This page follows one computational redesign of an antibody Fv against a thioredoxin domain-containing protein, known from a marine sediment metagenome. Thioredoxin-like proteins typically carry a CxxC motif, seen here as CPAC. The binding outcomes below are predictions, drawn from modelled complexes of target and binder, and the structures are computed too; nothing was measured.

Target sequence: MNFLQVIYFYQTGCPACEEIRPLLDKAVAHYAQCGVVVRYVDVHHEGLTADTMQVQETPTVIGTRNHSPVTRMIGAQNADQRLGQLFTELLSGGSCAVQPWRGDV

Starting antibody, heavy chain then light chain: VH: EVQLVESGGGLVQPGGSLRLSCAASGFTLSSYGMHWVRQAPGKGLEWVAGIITIDGYTYYADSVKGRFTISADTSKNTAYLQMNSLRAEDTAVYYCARPSWEERGFFSYWGQGTLVTVSS VL: DIQMTQSPSSLSASVGDRVTITCRASQFVNSFYLAWYQQKPGKAPKLLIYGASSLQSGVPSRFSGSGSGTDFTLTISSLQPEDFATYYCQQKYYGSRTFGQGTKVEIK

Predicted structure:
Amino acid sequence: MNFLQVIYFYQTGCPACEEIRPLLDKAVAHYAQCGVVVRYVDVHHEGLTADTMQVQETPTVIGTRNHSPVTRMIGAQNADQRLGQLFTELLSGGSCAVQPWRGDV
Amino acid sequence: EVQLVESGGGLVQPGGSLRLSCAASGFTLSSYGMHWVRQAPGKGLEWVAGIITIDGYTYYADSVKGRFTISADTSKNTAYLQMNSLRAEDTAVYYCARPSWEERGFFSYWGQGTLVTVSS
Amino acid sequence: DIQMTQSPSSLSASVGDRVTITCRASQFVNSFYLAWYQQKPGKAPKLLIYGASSLQSGVPSRFSGSGSGTDFTLTISSLQPEDFATYYCQQKYYGSRTFGQGTKVEIK
Repeated sequence: MNFLQVIYFYQTGCPACEEIRPLLDKAVAHYAQCGVVVRYVDVHHEGLTADTMQVQETPTVIGTRNHSPVTRMIGAQNADQRLGQLFTELLSGGSCAVQPWRGDV
Repeated sequence: EVQLVESGGGLVQPGGSLRLSCAASGFTLSSYGMHWVRQAPGKGLEWVAGIITIDGYTYYADSVKGRFTISADTSKNTAYLQMNSLRAEDTAVYYCARPSWEERGFFSYWGQGTLVTVSS
Repeated sequence: DIQMTQSPSSLSASVGDRVTITCRASQFVNSFYLAWYQQKPGKAPKLLIYGASSLQSGVPSRFSGSGSGTDFTLTISSLQPEDFATYYCQQKYYGSRTFGQGTKVEIK
């Protein structure tokens, strides 16, 4: 069984980060039965974590499988579509049968 | 000491292809991404492409999307820019540049540049 | 992509002058995503300021940056001979990076 995690890199005073957060929370909830968990990383307080993941701007959302990054989303443009793509890639090769998230319906 | 050395520039005809290399030393490419920035003679800077080396994520300026491919071989500590379907407007000095989070992902290390001339 | 427009395109100034260069974005840019570079002829660019106002290590305190939203400013409080160069702003929002067209600072 894979350990599936989504890591959300953000910072205070980032309007794009505020925009993406509720969409991310909905997408994570949609895939929770697949065992996907979320970790929130404030880049000002956890700069080493951001460096280790080569995060160069916020917001950045990284999908990891067994602690290894497999996909990322940088920025907030078209976030509902791009979050769906991120989860599709994160879950590829797995056995989770949840319907792909389509963002706001 | 961090050093970036570009190579592979030269004269090429329109429609041709060229591959640039960026050899890195003083750090491991697997720990940092790499970007390419170009400057046409007498003109300003234009970002071209970037790669996140730990997961292979790539991104491109609209002006080169579909024609250029950035890649990295971390075992050789070298990044590459494959340039296809070259046009006269691709004539420029091409720099590689390294970001880091300490500078909020901005470019504090640059190579010397390599000249690409696209001309009949 | 976000367009970055610098003003002026060039200026002439004397040693000791206060120089102000502006950069306007075509849409909102968080100041965290804004940087300024200096470039001298035949050399690679040099990072001066990141996060709109943070000085890179080794950059003299006569350089300062400010602004937010769509309007950003680089100021040189007392121009020195080594400051005659071309200056570029850069943003990095939505995973893209765009530079302004540059501002050339020349000897009067």

Numbering is sequential along each chain as shown, not an antibody scheme. The site took in the target's loop at Q11 to C14 with neighboring P15, the helix residues G47 to M53, the loop from Q54 to T58, and the strand from P69 to I74 with the turn after it. The heavy chain covered the helix and strand, while the light chain lay nearer the CPAC loop and E57. Each variant was compared with the current lead, which at first was the starting antibody.

## Variant 1: heavy-chain S31K, light-chain Y94G

S31, in CDR-H1, only grazed the target's D51 and Q54. Y94, in CDR-L3, rested against the target's A76 and Q77. Grafting both replacements onto the current lead was predicted to improve its grip on the target, and both were carried forward. K31 still made only slight contact with Q54, while the backbone of G94 now hydrogen-bonded to E57. The light chain's R97 lost its salt bridge with E57, but Y33 came to rest on that residue. Removing the bulky side chain at light-chain 94 may have helped, though the pair was not separated.

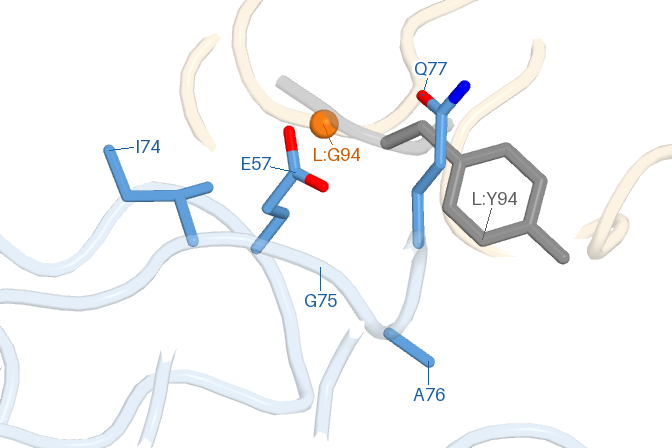
Close-up of light-chain Y94G, with the old side chain in gray, the new one in orange and target residues E57, I74, G75, A76 and Q77 in blue. The close-ups each come from a single predicted structure, whose polar contacts are dashed; a bond that most other predictions lack is treated as absent in the text.

## Variant 2: heavy-chain I54V, heavy-chain Y59G

Both positions are in CDR-H2. I54 sat against the target's M53, Q54 and P69, and Y59 hydrogen-bonded to Q56. The paired change was predicted to be neutral for binding, so the current lead stayed as it was. V54 held all three of the old contacts, while G59 had no lasting contact with the target. Valine is only slightly smaller than isoleucine and just as nonpolar, which probably explains why 54 tolerated it. The bond from Y59 appeared dispensable in this pairing.

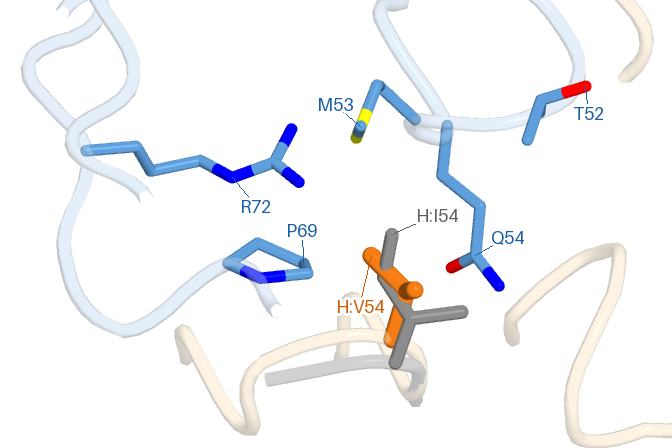
Close-up of heavy-chain I54V beside target residues T52, M53, Q54, P69 and R72.

## Variant 3: heavy-chain I54F, light-chain G95V

I54 again started from its nonpolar contacts with the target's M53 and P69, and from its contact with Q54. G95, in CDR-L3, gave a backbone hydrogen bond to E57. Quick pass on the pair: it seemed to hurt binding, by prediction, and neither replacement was kept. F54 kept its neighbors and added a backbone hydrogen bond to Q54. V95 lost the bond to E57 and merely brushed I74. That lost bond is the likelier reason, although the two replacements were tested only together.

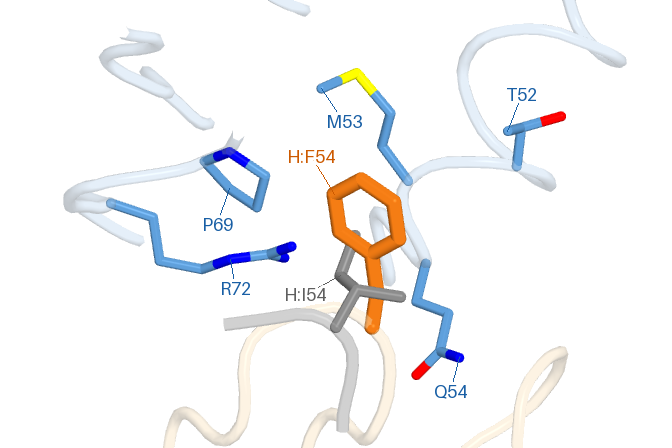
Close-up of heavy-chain I54F beside target residues T52, M53, Q54, P69 and R72.

## Variant 4: heavy-chain Y32T, light-chain G94M

Y32, in CDR-H1, made marginal contact with the target's Q54 and Q56. G94 hydrogen-bonded to E57 through its backbone. It was through Y32T and G94M that the binder was modified, and its predicted affinity for the target fell; the current lead stood. T32 touched the same two residues just as lightly. M94 kept the backbone bond and also lay against Q77, to which the light chain's Y93 now hydrogen-bonded. The contacts do not explain the loss.

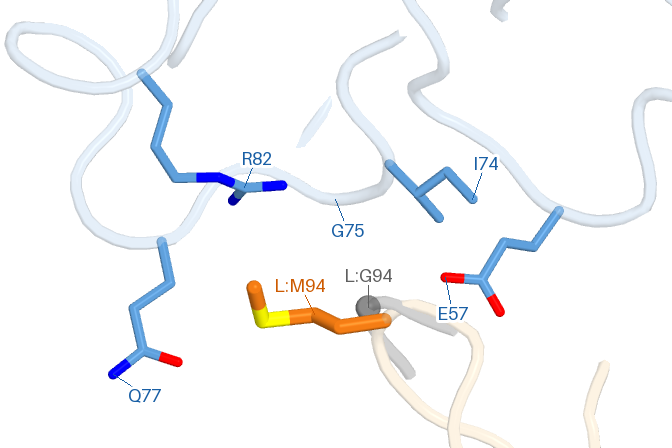
Close-up of light-chain G94M beside target residues E57, I74, G75, Q77 and R82.

## Variant 5: heavy-chain Y59F, light-chain G95R

Y59 hydrogen-bonded to the target's Q56, and the backbone of G95 to E57. Y59F with G95R in the binder was expected to lower affinity for the target by a wide margin, and the current lead was retained. F59, without the tyrosine hydroxyl, had only slight contact with Q56. R95 lost the backbone bond and came close to the target's R82, another positive charge. The repulsion expected there is a plausible cause, and more so because losing Y59 altogether had been tolerated in variant 2. New contacts elsewhere, including a salt bridge from the light chain's R97 to E57, did not make up for it.

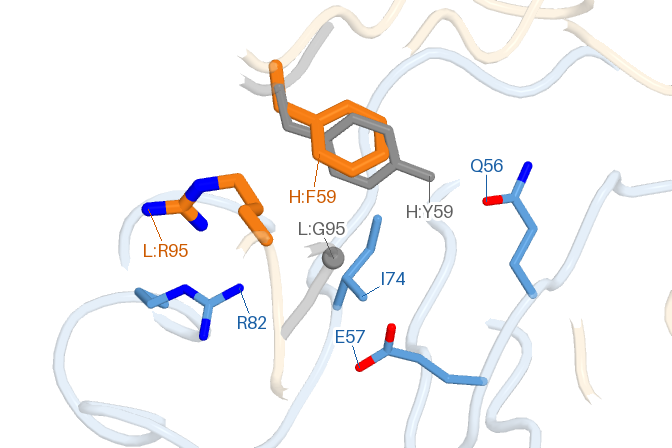
Close-up of light-chain G95R and heavy-chain Y59F beside target residues Q56, E57, I74 and R82.

## Variant 6: heavy-chain I52E, heavy-chain W101F

I52, in CDR-H2, lay on the target's Q54 and R72. W101, in CDR-H3, spread over V43, G47, A50, D51, V55 and Q56. Against the current lead, this variant lost heavily on predicted affinity, and neither replacement was adopted. The model could not place the altered complex reliably, so no new contacts can be read for E52 or F101. Both replacements gave up nonpolar surface, which may be the reason, but their separate shares are unknown.

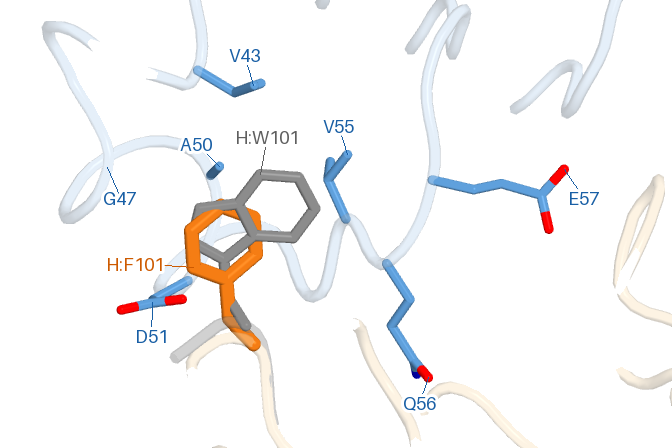
Close-up of heavy-chain W101F beside target residues V43, G47, A50, D51, V55, Q56 and E57.

## Variant 7: heavy-chain S30P, light-chain N30G

S30, in CDR-H1, hydrogen-bonded to the target's Q54 through its backbone. N30, in CDR-L1, had no lasting contact in the current lead. Grafting the two replacements onto that lead was predicted to loosen its grip on the target, so they were dropped. P30 kept the backbone bond and G30 still touched nothing steadily. Farther off, the light chain's G94 and G95 both lost their backbone hydrogen bonds to E57, a likely source of the loss. New contacts from Y33 to T58 and from Y93 to A16 did not offset it.

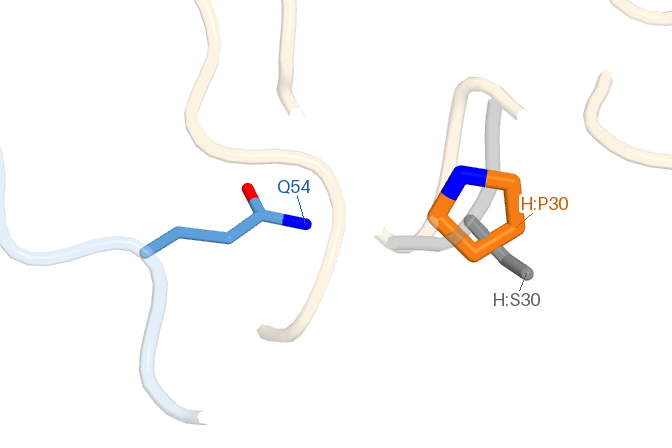
Close-up of heavy-chain S30P beside target residue Q54.

## Variant 8: heavy-chain I52V, light-chain F32N

I52 lay against the target's Q54 and R72. F32, in CDR-L1, rested on Q11 and H44. The paired change was predicted to hurt binding badly, and the current lead remained in place. V52 kept both of its contacts. N32 exchanged the aromatic contacts for a hydrogen bond to Q11 and no longer reached H44. With 52 so little altered, the lost aromatic surface at light-chain 32 is the more likely cause.

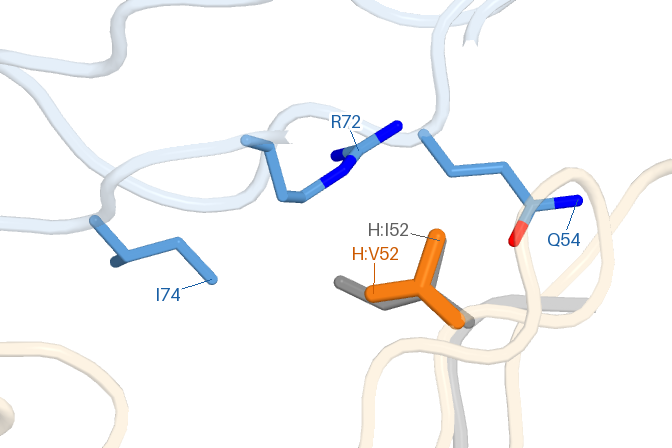
Close-up of heavy-chain I52V beside target residues Q54, R72 and I74.

## Variant 9: heavy-chain E102F, light-chain Y33S

E102, in CDR-H3, had no lasting contact with the target. Y33, in CDR-L1, hydrogen-bonded to Q11 and T58 and lay against E57. Quick pass on the pair: it seemed to help binding, by prediction, and both replacements entered the current lead. F102 settled on the target's L48 and D51, while S33 touched nothing steadily. The neighboring W101 gained contact with E57 and a backbone hydrogen bond to D51, and the heavy chain's G33 gained one to Q54. The new nonpolar contact with L48 may account for the gain, but Y33S was never tested apart from it.

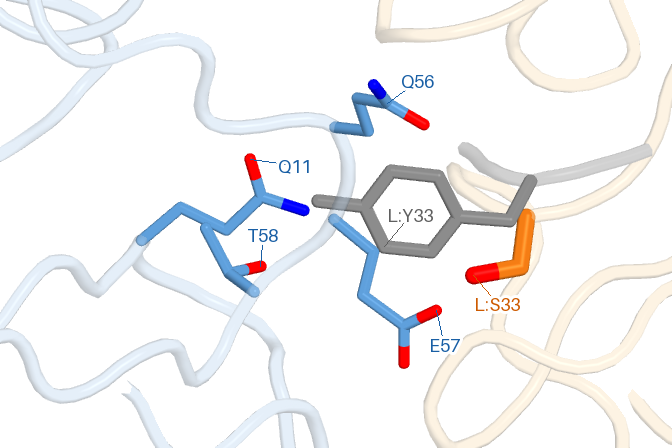
Close-up of light-chain Y33S beside target residues Q11, Q56, E57 and T58.

## Variant 10: heavy-chain I52N, heavy-chain F102K

I52 still covered the target's Q54 and R72, and F102 sat on L48 and D51. It was through I52N and F102K that the binder was modified, and its predicted affinity for the target fell sharply; the current lead was unchanged. N52 hydrogen-bonded to Q56, and K102 only skimmed D51. Two other hydrogen bonds disappeared, from the heavy chain's Y59 to Q56 and from the light chain's N30 to the backbone of G13. Both replacements put polar groups where nonpolar ones had been, a likely cause that cannot be divided between them.

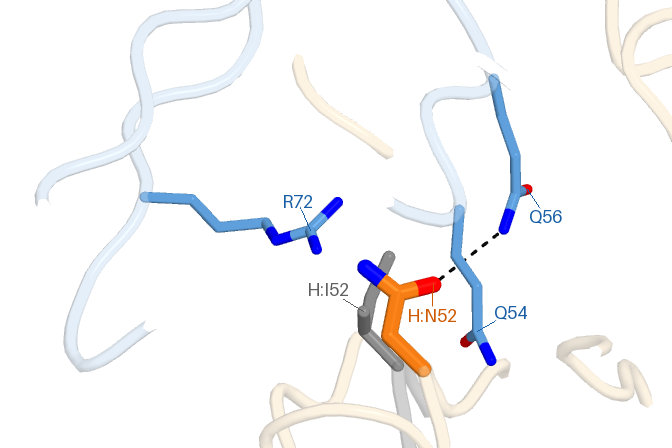
Close-up of heavy-chain I52N beside target residues Q54, Q56 and R72.

## Variant 11: heavy-chain I52W, heavy-chain T53S

Both positions are in CDR-H2. I52 lay on the target's Q54 and R72, and T53 hydrogen-bonded to Q54 through both its backbone and its side chain. I52W with T53S in the binder was expected to lower affinity for the target, and neither was taken up. W52 touched more of the target, adding Q56, I74 and a hydrogen bond to the backbone of Q54, while S53 kept both bonds of the old threonine. Only the hydrogen bond from Y59 to Q56 was lost. The contacts leave the result largely unexplained, though tryptophan may simply be too large here.

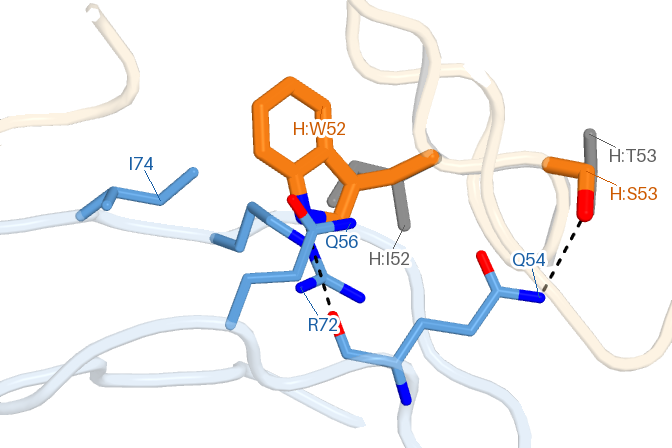
Close-up of heavy-chain I52W and T53S beside target residues Q54, Q56, R72 and I74.

## Variant 12: heavy-chain D55I, light-chain F32I

D55, in CDR-H2, formed a salt bridge with the target's R72 and sat against P69. F32 rested on Q11. Against the current lead, this variant lost on predicted affinity by a large margin, and the lead was kept. I55 shifted to V70 and T71, while I32 stayed on Q11. Isoleucine has no charge to pair with R72, which probably weighed heavily, though F32I may have contributed. Nearby, G33 and Y59 lost their hydrogen bonds to Q54 and Q56.

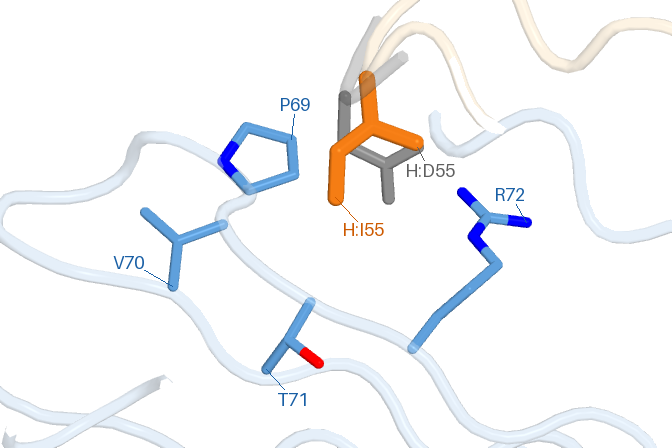
Close-up of heavy-chain D55I beside target residues P69, V70, T71 and R72.

## Variant 13: heavy-chain I52V, light-chain F28H

I52 held its place on the target's Q54 and R72. F28, in CDR-L1, sat on P15. Grafting both replacements onto the current lead was predicted to leave its grip on the target unchanged, so the lead stayed as it was. V52 made the same contacts as isoleucine, consistent with their similar size and nonpolar character. H28 lost P15, and the light chain's N30 lost its bond to the backbone of G13, apparently at little cost.

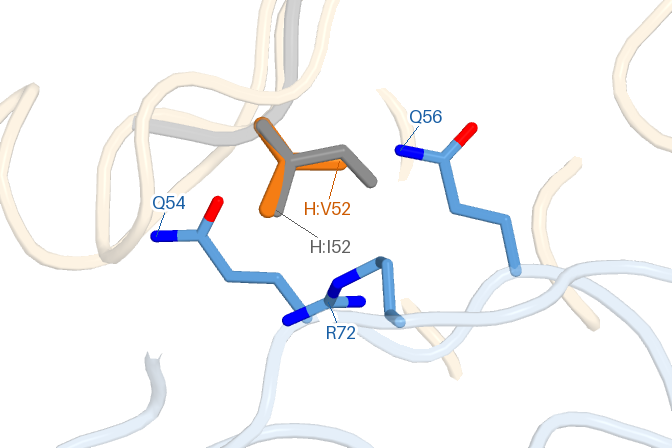
Close-up of heavy-chain I52V beside target residues Q54, Q56 and R72.

## Variant 14: heavy-chain D55T, heavy-chain G105A

D55 again paired with the target's R72 and touched P69. G105, in CDR-H3, came only lightly against Q56. The paired change was predicted to hurt binding severely, and the current lead was left alone. The modelled complex was too uncertain to give new contacts for T55 or A105. Threonine is uncharged and cannot form the salt bridge, a probable reason, but G105A was not tested separately.

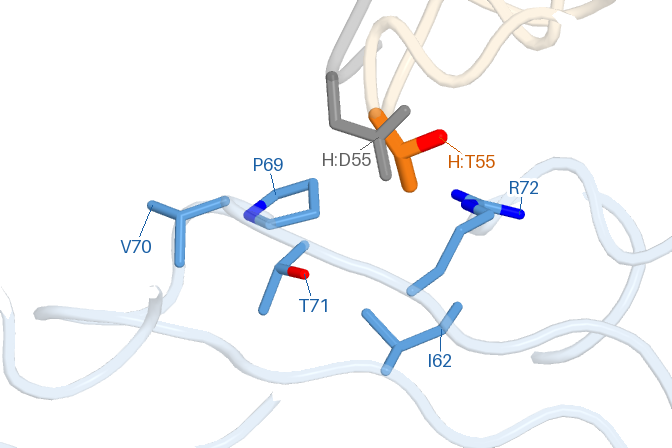
Close-up of heavy-chain D55T, laid onto the earlier design's pose, beside target residues I62, P69, V70, T71 and R72.

## Variant 15: heavy-chain I52Y, heavy-chain D55Y

I52 lay on the target's Q54 and R72, and D55 held its salt bridge with R72. Quick pass on the pair: it seemed to hurt binding greatly, by prediction, and neither replacement was accepted. Again the model settled on no dependable arrangement, so the contacts of Y52 and Y55 are unknown. Loss of the negative charge at 55 is a reasonable explanation, with the larger side chain at 52 a possible contributor.

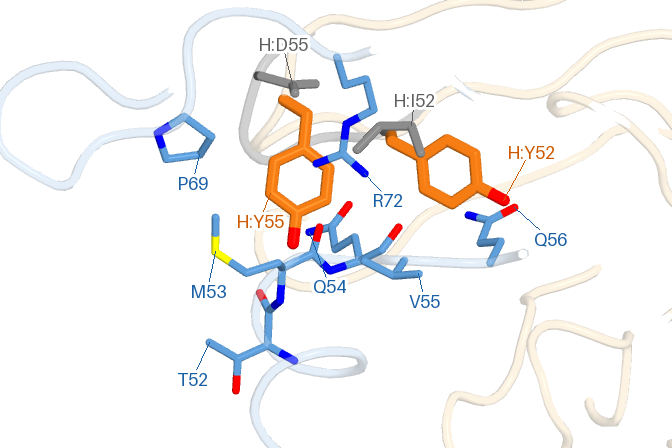
Close-up of heavy-chain I52Y and D55Y, laid onto the earlier design's pose, beside target residues T52, M53, Q54, V55, Q56, P69 and R72.

## The resulting design

The best design overall was the lead set by variant 9. It carried heavy-chain S31K and E102F with light-chain Y94G and Y33S, and was predicted to bind far better than the starting antibody.

Final antibody, heavy chain then light chain: VH: EVQLVESGGGLVQPGGSLRLSCAASGFTLSKYGMHWVRQAPGKGLEWVAGIITIDGYTYYADSVKGRFTISADTSKNTAYLQMNSLRAEDTAVYYCARPSWFERGFFSYWGQGTLVTVSS VL: DIQMTQSPSSLSASVGDRVTITCRASQFVNSFSLAWYQQKPGKAPKLLIYGASSLQSGVPSRFSGSGSGTDFTLTISSLQPEDFATYYCQQKYGGSRTFGQGTKVEIK

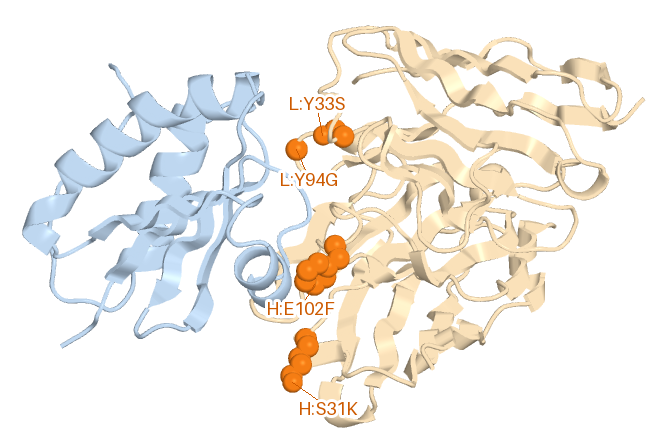
The whole final complex, with the target in pale blue, the binder in pale orange and the side chains that differ from the start as orange spheres.

## What this target wants from a binder

The predictions favored an acid at heavy-chain 55, facing the target's R72. All three uncharged replacements there came with large losses, though each had a partner. Heavy-chain 52 favored a mid-sized nonpolar side chain: valine was tolerated in one pairing, while charged, polar or larger aromatic choices all sat in losing variants. Valine also served at 54.

In CDR-H3, W101 made the broadest contact, and its one replacement, paired with I52E, fared badly. An aromatic at 102, over L48 and near D51, looked better than an acid or a lysine, with the caveat that its partners changed too.

On the light chain, glycine suited 94 and 95, where the backbone could bond to E57. Larger side chains there are best avoided, especially a positive one near the target's R82. An aromatic at light-chain 32, against Q11, also seemed worth keeping. Contact with P15 looked optional, as did the hydrogen bond from heavy-chain Y59 to Q56.